# Editing a nanobody against glycine cleavage system H protein

The target was a bacterial glycine cleavage system H protein.

Target sequence: MNFPENLRYTKDHEWIRVEGDVAIIGITDFAQHELGDIVYVEVETIGQSLEAGSVFGTVEAVKTVSDLYLPLAGTITELNPNLNNNPELVNSDPYGEGWMVKMKLNNVADVDTLMDAAAYQSLVS

Starting nanobody, numbered sequentially rather than by an antibody scheme: EVQLVESGGGLVQTGDSLRLSCAASGSTSRISMMAWFRQAPGKQRELVARVTRRRSKYYADFAKVRFTISRDTAKQTVYLQMSSLRPEDTAVYYCAVNQGWTMYWGQGTQVTVSS

Co-folded model of the target and the binder:
Amino acid sequence: MNFPENLRYTKDHEWIRVEGDVAIIGITDFAQHELGDIVYVEVETIGQSLEAGSVFGTVEAVKTVSDLYLPLAGTITELNPNLNNNPELVNSDPYGEGWMVKMKLNNVADVDTLMDAAAYQSLVS
Amino acid sequence: EVQLVESGGGLVQTGDSLRLSCAASGSTSRISMMAWFRQAPGKQRELVARVTRRRSKYYADFAKVRFTISRDTAKQTVYLQMSSLRPEDTAVYYCAVNQGWTMYWGQGTQVTVSS
Repeated sequence: MNFPENLRYTKDHEWIRVEGDVAIIGITDFAQHELGDIVYVEVETIGQSLEAGSVFGTVEAVKTVSDLYLPLAGTITELNPNLNNNPELVNSDPYGEGWMVKMKLNNVADVDTLMDAAAYQSLVS
Repeated sequence: EVQLVESGGGLVQTGDSLRLSCAASGSTSRISMMAWFRQAPGKQRELVARVTRRRSKYYADFAKVRFTISRDTAKQTVYLQMSSLRPEDTAVYYCAVNQGWTMYWGQGTQVTVSS
């Protein structure tokens, strides 16, 4: 399993990469492995301001469907346009081209409340 | 954690209809999906149908025409209406939910379709 050290993580298996006050969100390598082949990612919350822990979308695999939980409060600004035609990018490159949404964070300092790679690795190991 | 109780299985004739029910109880928050799976003797468990929190539905190819999944959120119950049953539909039918990131399973209910 891959646990990039430049990311923060949640107990709901989302990762977040912060670039200024903008963040990029996806699901971890562990999560995509547990779901199996991803067939659809649904986000209907573009433009909405949401609290941390809110459901912002769903990820559908062949056998199961999981909700996506927002790591930090903010406004969702973009869904990855490549996931409409290539949802398998979530499986093959979960930390790169398989990113799911971009958002503007309400308070960038809140990133410090999330797990680092070592803490997340301990959770799923 | 969630607890699941299936009902409605039994012995029926080819061409009959049968309605399966699965009631969820205990801790029922954070359920993203409810589903029916089946397992025939000597075979792998396979998805029959699933329905999401937003009532989006998916069916396996063998089920698309003959089976209907539905969810009653107030009763925390998922149903599988099976029509035009065939002997190859004979299996143990399992209710499943995805709660958080964990699949939970019922004990299963036997459906037997005689010719």

Every structure, gain and loss described here was estimated by computation, not measured.

## Round 1: Arg30 to Leu

In the starting design, which served as the first baseline, binder Arg30 in CDR1 formed a salt bridge with target Asp12, rested against target Tyr69 and lay near the like-charged target Lys11. Changing it to Leu was predicted to be severely damaging.

The variant could not be placed reliably on the target. Leucine has no charge to offer Asp12, so the salt bridge probably mattered more than any repulsion from Lys11.

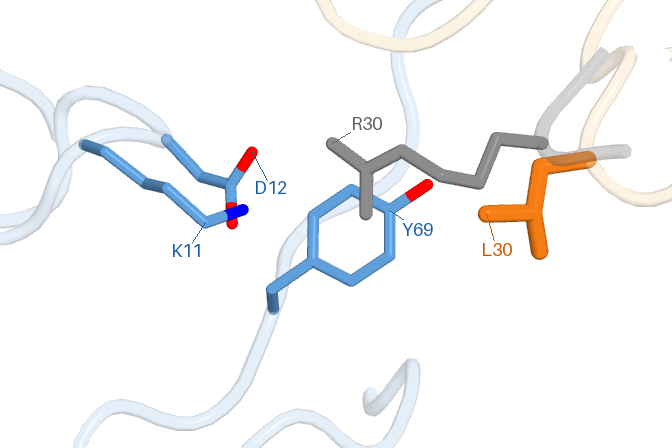
Arg30 to Leu is overlaid on the baseline pose, with the old side chain gray, the new one orange, and target Lys11, Asp12 and Tyr69 blue. Only one of the repeated predictions is pictured each time, with dashes for its possible hydrogen bonds; a bond that most other predictions lack is treated as absent in the text.

## Round 2: Thr52 to Leu

Binder Thr52, in CDR2, sat against target Val65. With Leu in its place, the design scored far below the baseline.

No dependable model of the complex emerged. Leucine suits a valine neighbour chemically, but its longer side chain may not have fitted the available space.

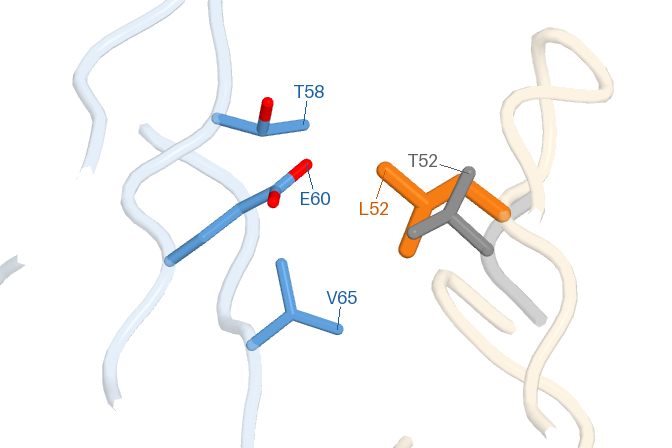
Thr52 to Leu is shown with target Thr58, Glu60 and Val65.

## Round 3: Tyr58 to Val

This edit put Val in place of binder Tyr58, a CDR2 residue that only grazed target Val62. It was predicted to diminish binding sharply.

The binding arrangement became uncertain, and so faint a contact did not explain so large a loss. The ring may have supported the nanobody's own structure.

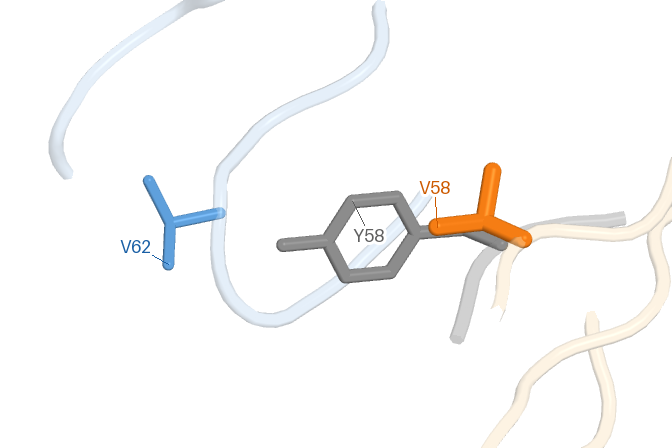
Tyr58 to Val is shown beside target Val62.

## Round 4: Arg30 to Tyr

Binder Arg30, the partner of target Asp12 and Tyr69, was changed to Tyr. The result fell far below the baseline.

There was no trustworthy pose to inspect. An aromatic ring could in principle stack with Tyr69, but like leucine it lacks a positive charge, which again suggested that the salt bridge mattered.

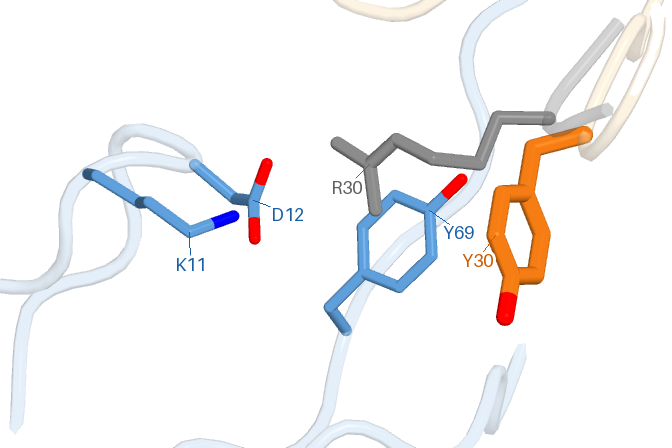
Arg30 to Tyr is overlaid on the baseline pose near target Lys11, Asp12 and Tyr69.

## Round 5: Met33 to Val

Binder Met33, in CDR1, lay against Thr64 and Val65 on a target strand. Shortening it to Val was predicted to be highly damaging.

The nanobody's position on the target was left unresolved. Valine is short and branches near the backbone, so it probably could not reach the surface that flexible methionine covered.

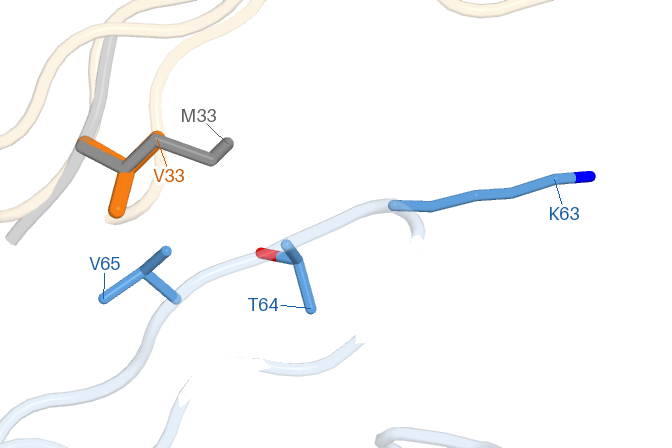
Met33 to Val is overlaid on the baseline pose near target Lys63, Thr64 and Val65.

## Round 6: Arg50 to His

Binder Arg50, in CDR2, made a salt bridge with target Glu60, hydrogen-bonded to the target backbone at Ala61 and Val62, and touched target Val65. The His variant scored far below the baseline.

Its contacts could not be assigned with confidence. Histidine is shorter and mostly uncharged at neutral pH, making it an unlikely substitute in this polar network.

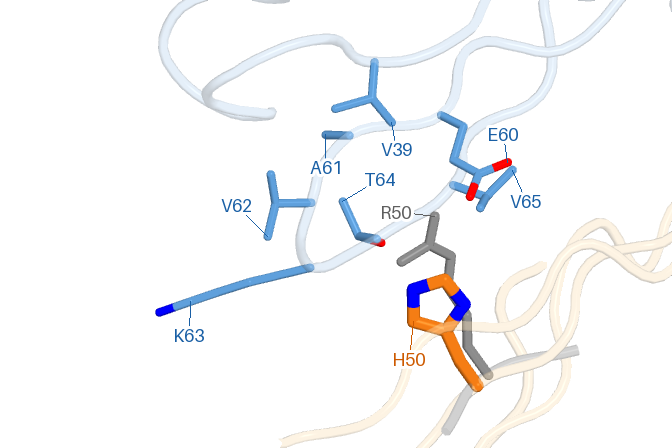
Arg50 to His is shown with target Val39 and the stretch from Glu60 to Val65.

## Round 7: Arg30 to Lys and Arg50 to Glu

Binder Arg30, paired with target Asp12, became Lys, while binder Arg50, paired with target Glu60, became Glu. Together the edits were predicted to diminish binding greatly.

No reliable complex was obtained. A negative charge facing Glu60 was a plausible cause, but the effect of Lys30 could not be separated from it.

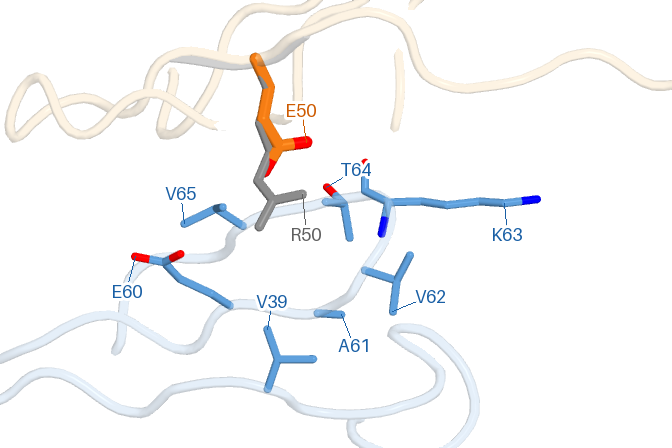
Arg50 to Glu is overlaid on the baseline pose near target Val39 and the stretch from Glu60 to Val65.

## Round 8: Arg50 to Lys

Here binder Arg50 alone was changed, putting Lys opposite target Glu60 and the adjoining backbone. The edit was predicted to be severely damaging.

The variant had no well-defined placement. Lysine kept the charge, so charge alone seemed insufficient. Together with the His result, this suggested a need for arginine's reach and its flat guanidinium group, which can engage several partners at once.

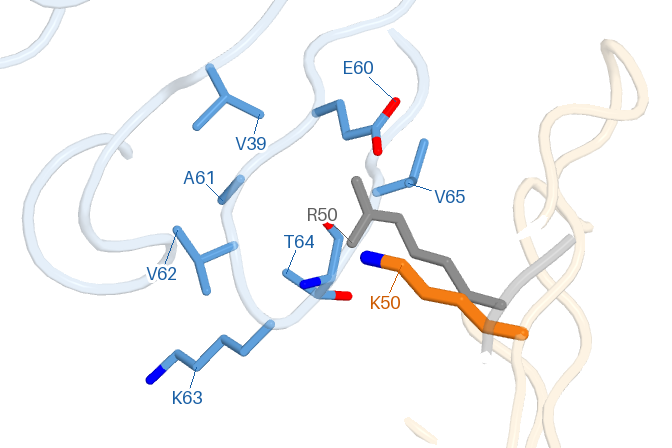
Arg50 to Lys is shown with target Val39 and the stretch from Glu60 to Val65.

## Round 9: Trp101 to Phe and Thr102 to Ile

In the binder's CDR3, Trp101 became Phe and Thr102 became Ile. Trp101 had hydrogen-bonded to the backbone of target Asp12 and touched target Asp12, His13, Ala31, Leu35 and Ser66, while Thr102 had no consistent partner. The pair was predicted to boost binding greatly and became the new baseline.

Phe101 lost the hydrogen bond but kept those neighbours and added target Ile27 and Leu68. Ile102 met Phe30 on a target helix. Elsewhere, binder Arg50, Asn98 and Met103 gained packing against target Glu60, Ser66 and Thr64, respectively, while Arg50 and Asn98 lost their hydrogen bonds to the target backbone.

The smaller ring may have settled better into a largely hydrophobic pocket while isoleucine covered nonpolar surface nearby. Neither edit was tested alone, so the gain belonged to the pair.

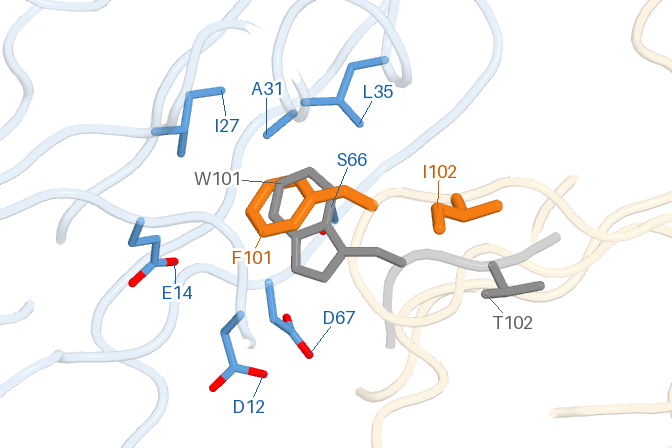
Trp101 to Phe and Thr102 to Ile are shown with target residues including Asp12, Ile27, Ala31, Leu35 and Ser66.

## Round 10: Thr52 to Ile and Phe101 to Thr

Binder Thr52, beside target Val65, became Ile, and binder Phe101, in the pocket lined by target Ile27, Leu35 and Leu68, became Thr. This design scored far below the new baseline.

It yielded no convincing pose. Small, polar threonine probably left the pocket underfilled, and isoleucine may have crowded position 52, as suspected for leucine. Either or both could have caused the loss.

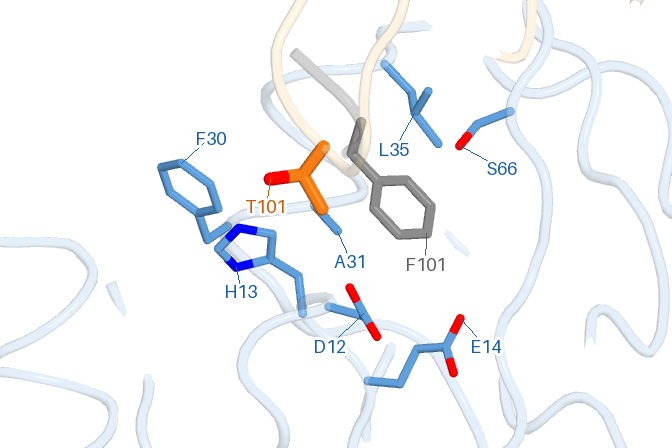
Phe101 to Thr is overlaid on the baseline pose among target residues including His13, Phe30, Ala31 and Leu35.

## Round 11: Asn98 to Thr

Binder Asn98, in CDR3, hydrogen-bonded to target Thr64 and rested against target Ser66. Replacing it with Thr was predicted to be damaging.

Thr98 kept the hydrogen bond and pressed against Thr64, but no longer touched Ser66. Binder Met103 gained contact with target Lys63, while binder Arg50 lost its packing against target Glu60 and Val65. The branched side chain may have shifted how the nanobody sat along this strand.

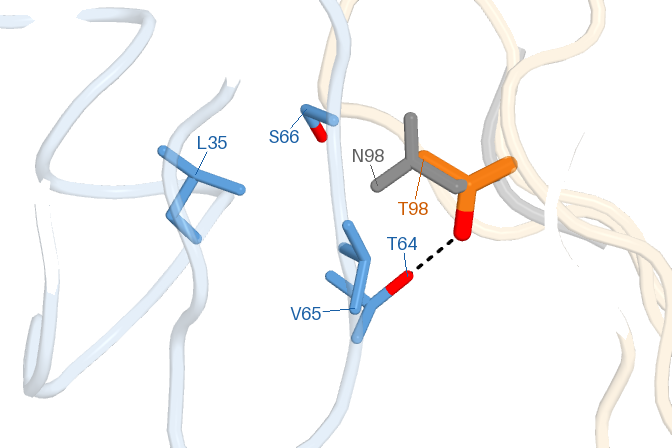
Asn98 to Thr is shown with target Leu35, Thr64, Val65 and Ser66.

## Round 12: Arg30 to Met

Binder Arg30, still bridging to target Asp12 and touching target Tyr69, was changed to Met. The variant scored below the baseline.

Met30 touched both residues but could not form the salt bridge. Tyr69 also gained a hydrogen bond with binder Ser32 and contact with binder Phe101. A long, flexible side chain apparently preserved the packing without making up for the missing charge.

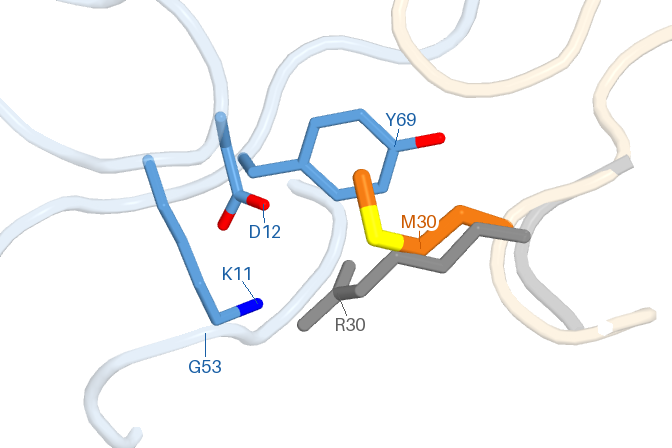
Arg30 to Met is shown with target Lys11, Asp12, Gly53 and Tyr69.

## Round 13: Ile102 to His

Binder Ile102 lay against target Phe30. Exchanging it for His was predicted to diminish binding.

His102 still touched Phe30 and added both packing and a hydrogen bond with target Glu34, so the contacts alone did not explain the decline. An exposed hydrogen bond competes with water and often gains little, and isoleucine may simply have been the better nonpolar partner for Phe30.

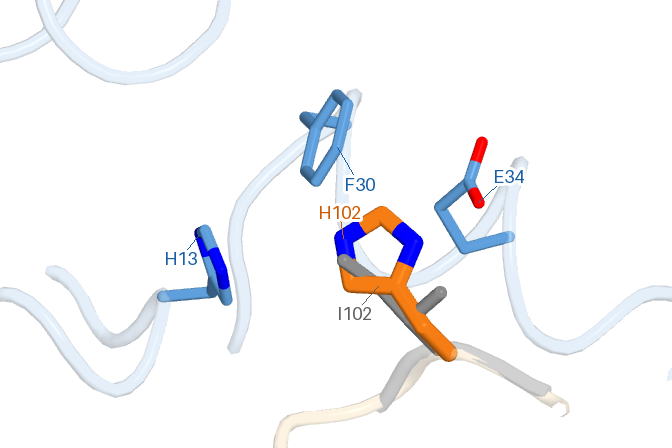
Ile102 to His is shown with target His13, Phe30 and Glu34.

## Round 14: Gly100 to Leu

Binder Gly100, in CDR3, made only a glancing contact with target His13. The edit to Leu was predicted to be advantageous and was carried into the baseline alongside Phe101 and Ile102.

Leu100 nestled against target Asp12, His13 and Tyr69. Binder Arg30 gained a hydrogen bond to the backbone of target Gly53, and Tyr69 gained a hydrogen bond with binder Ser32 and contact with binder Phe101. Binder Arg50 lost its packing against target Glu60 but kept the salt bridge. Leucine probably filled space that glycine had left empty.

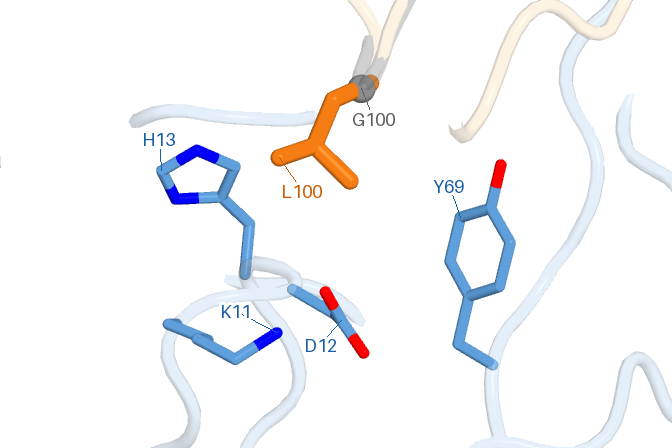
Gly100 to Leu is shown with target Lys11, Asp12, His13 and Tyr69.

## Round 15: Arg30 to Leu and Asn98 to Ser

Binder Arg30, which engaged target Asp12, Gly53 and Tyr69, became Leu. Binder Asn98, which engaged target Thr64 and Ser66, became Ser. The combination scored far below the baseline.

Leu30 retained only the Tyr69 contact, while Ser98 hydrogen-bonded to both Thr64 and Ser66. Binder Ser32 traded its hydrogen bonds with target Tyr69 and the Asp67 backbone for one with the target Val65 backbone, and binder Leu100 lost touch with target His13. Round 1 made the missing arginine a likely contributor, though serine's share remained unknown.

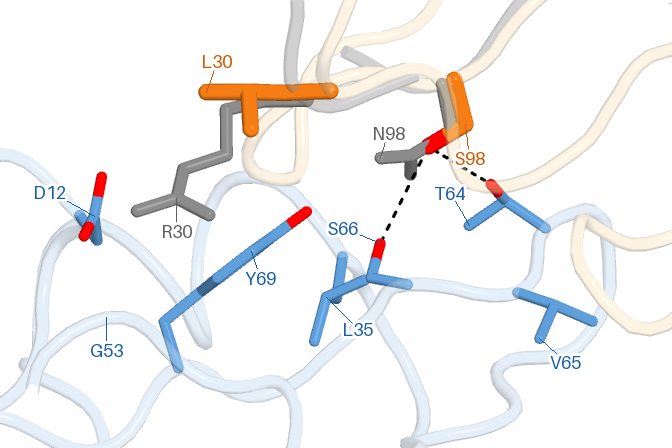
Arg30 to Leu and Asn98 to Ser are shown with target residues including Asp12, Gly53, Thr64, Ser66 and Tyr69.

## Round 16: Phe101 to Val

Binder Phe101 was surrounded by target His13, Ile27, Ala31, Leu35, Ser66, Leu68 and Tyr69. Reducing it to Val was predicted to be damaging.

Val101 kept His13, Ala31 and Leu35 and added target Glu34, but lost the rest. Binder Asn98 gained a hydrogen bond to Ser66, while binder Ser32 lost its bond to Tyr69 and binder Leu100 its contact with His13. Valine was hydrophobic but probably too small for the pocket, consistent with the earlier Thr variant.

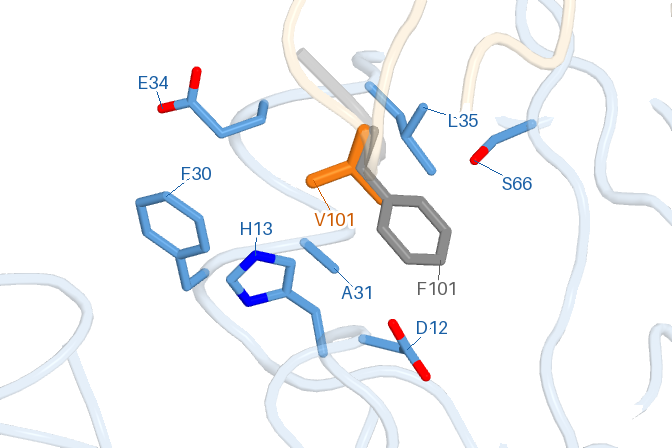
Phe101 to Val is shown with target residues including His13, Ala31, Glu34, Leu35 and Ser66.

## The final design

The best design came from round 14 and carried Gly100 to Leu, Trp101 to Phe and Thr102 to Ile. It scored far above the starting nanobody, and its interface was modelled with confidence.

Final sequence: EVQLVESGGGLVQTGDSLRLSCAASGSTSRISMMAWFRQAPGKQRELVARVTRRRSKYYADFAKVRFTISRDTAKQTVYLQMSSLRPEDTAVYYCAVNQLFIMYWGQGTQVTVSS

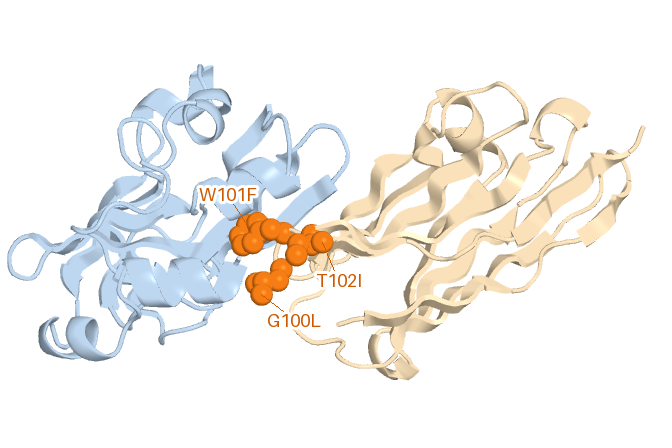
The final complex is shown with the target pale blue, the binder pale orange and the side chains that differ from the start as orange spheres.

## What this target wants from a binder

The predictions favored arginine at binder positions 30 and 50, facing target Asp12 and Glu60. Binder Arg53 formed another salt bridge, with target Asp67, but was never edited.

In CDR3 they favored well-fitted hydrophobic side chains: Leu100 against target Asp12, His13 and Tyr69, Phe101 reaching target Ile27 and Leu68, and Ile102 against target Phe30. Along the target strand from Thr64 to Ser66, they favored keeping the binder's flexible Met33, small Thr52 and polar Asn98.

They argued against uncharged residues at binder position 30, replacing Arg50 even with lysine, enlarging Thr52, shrinking Met33, Tyr58 or Phe101, and trading Ile102 for a polar side chain, even one that added a hydrogen bond.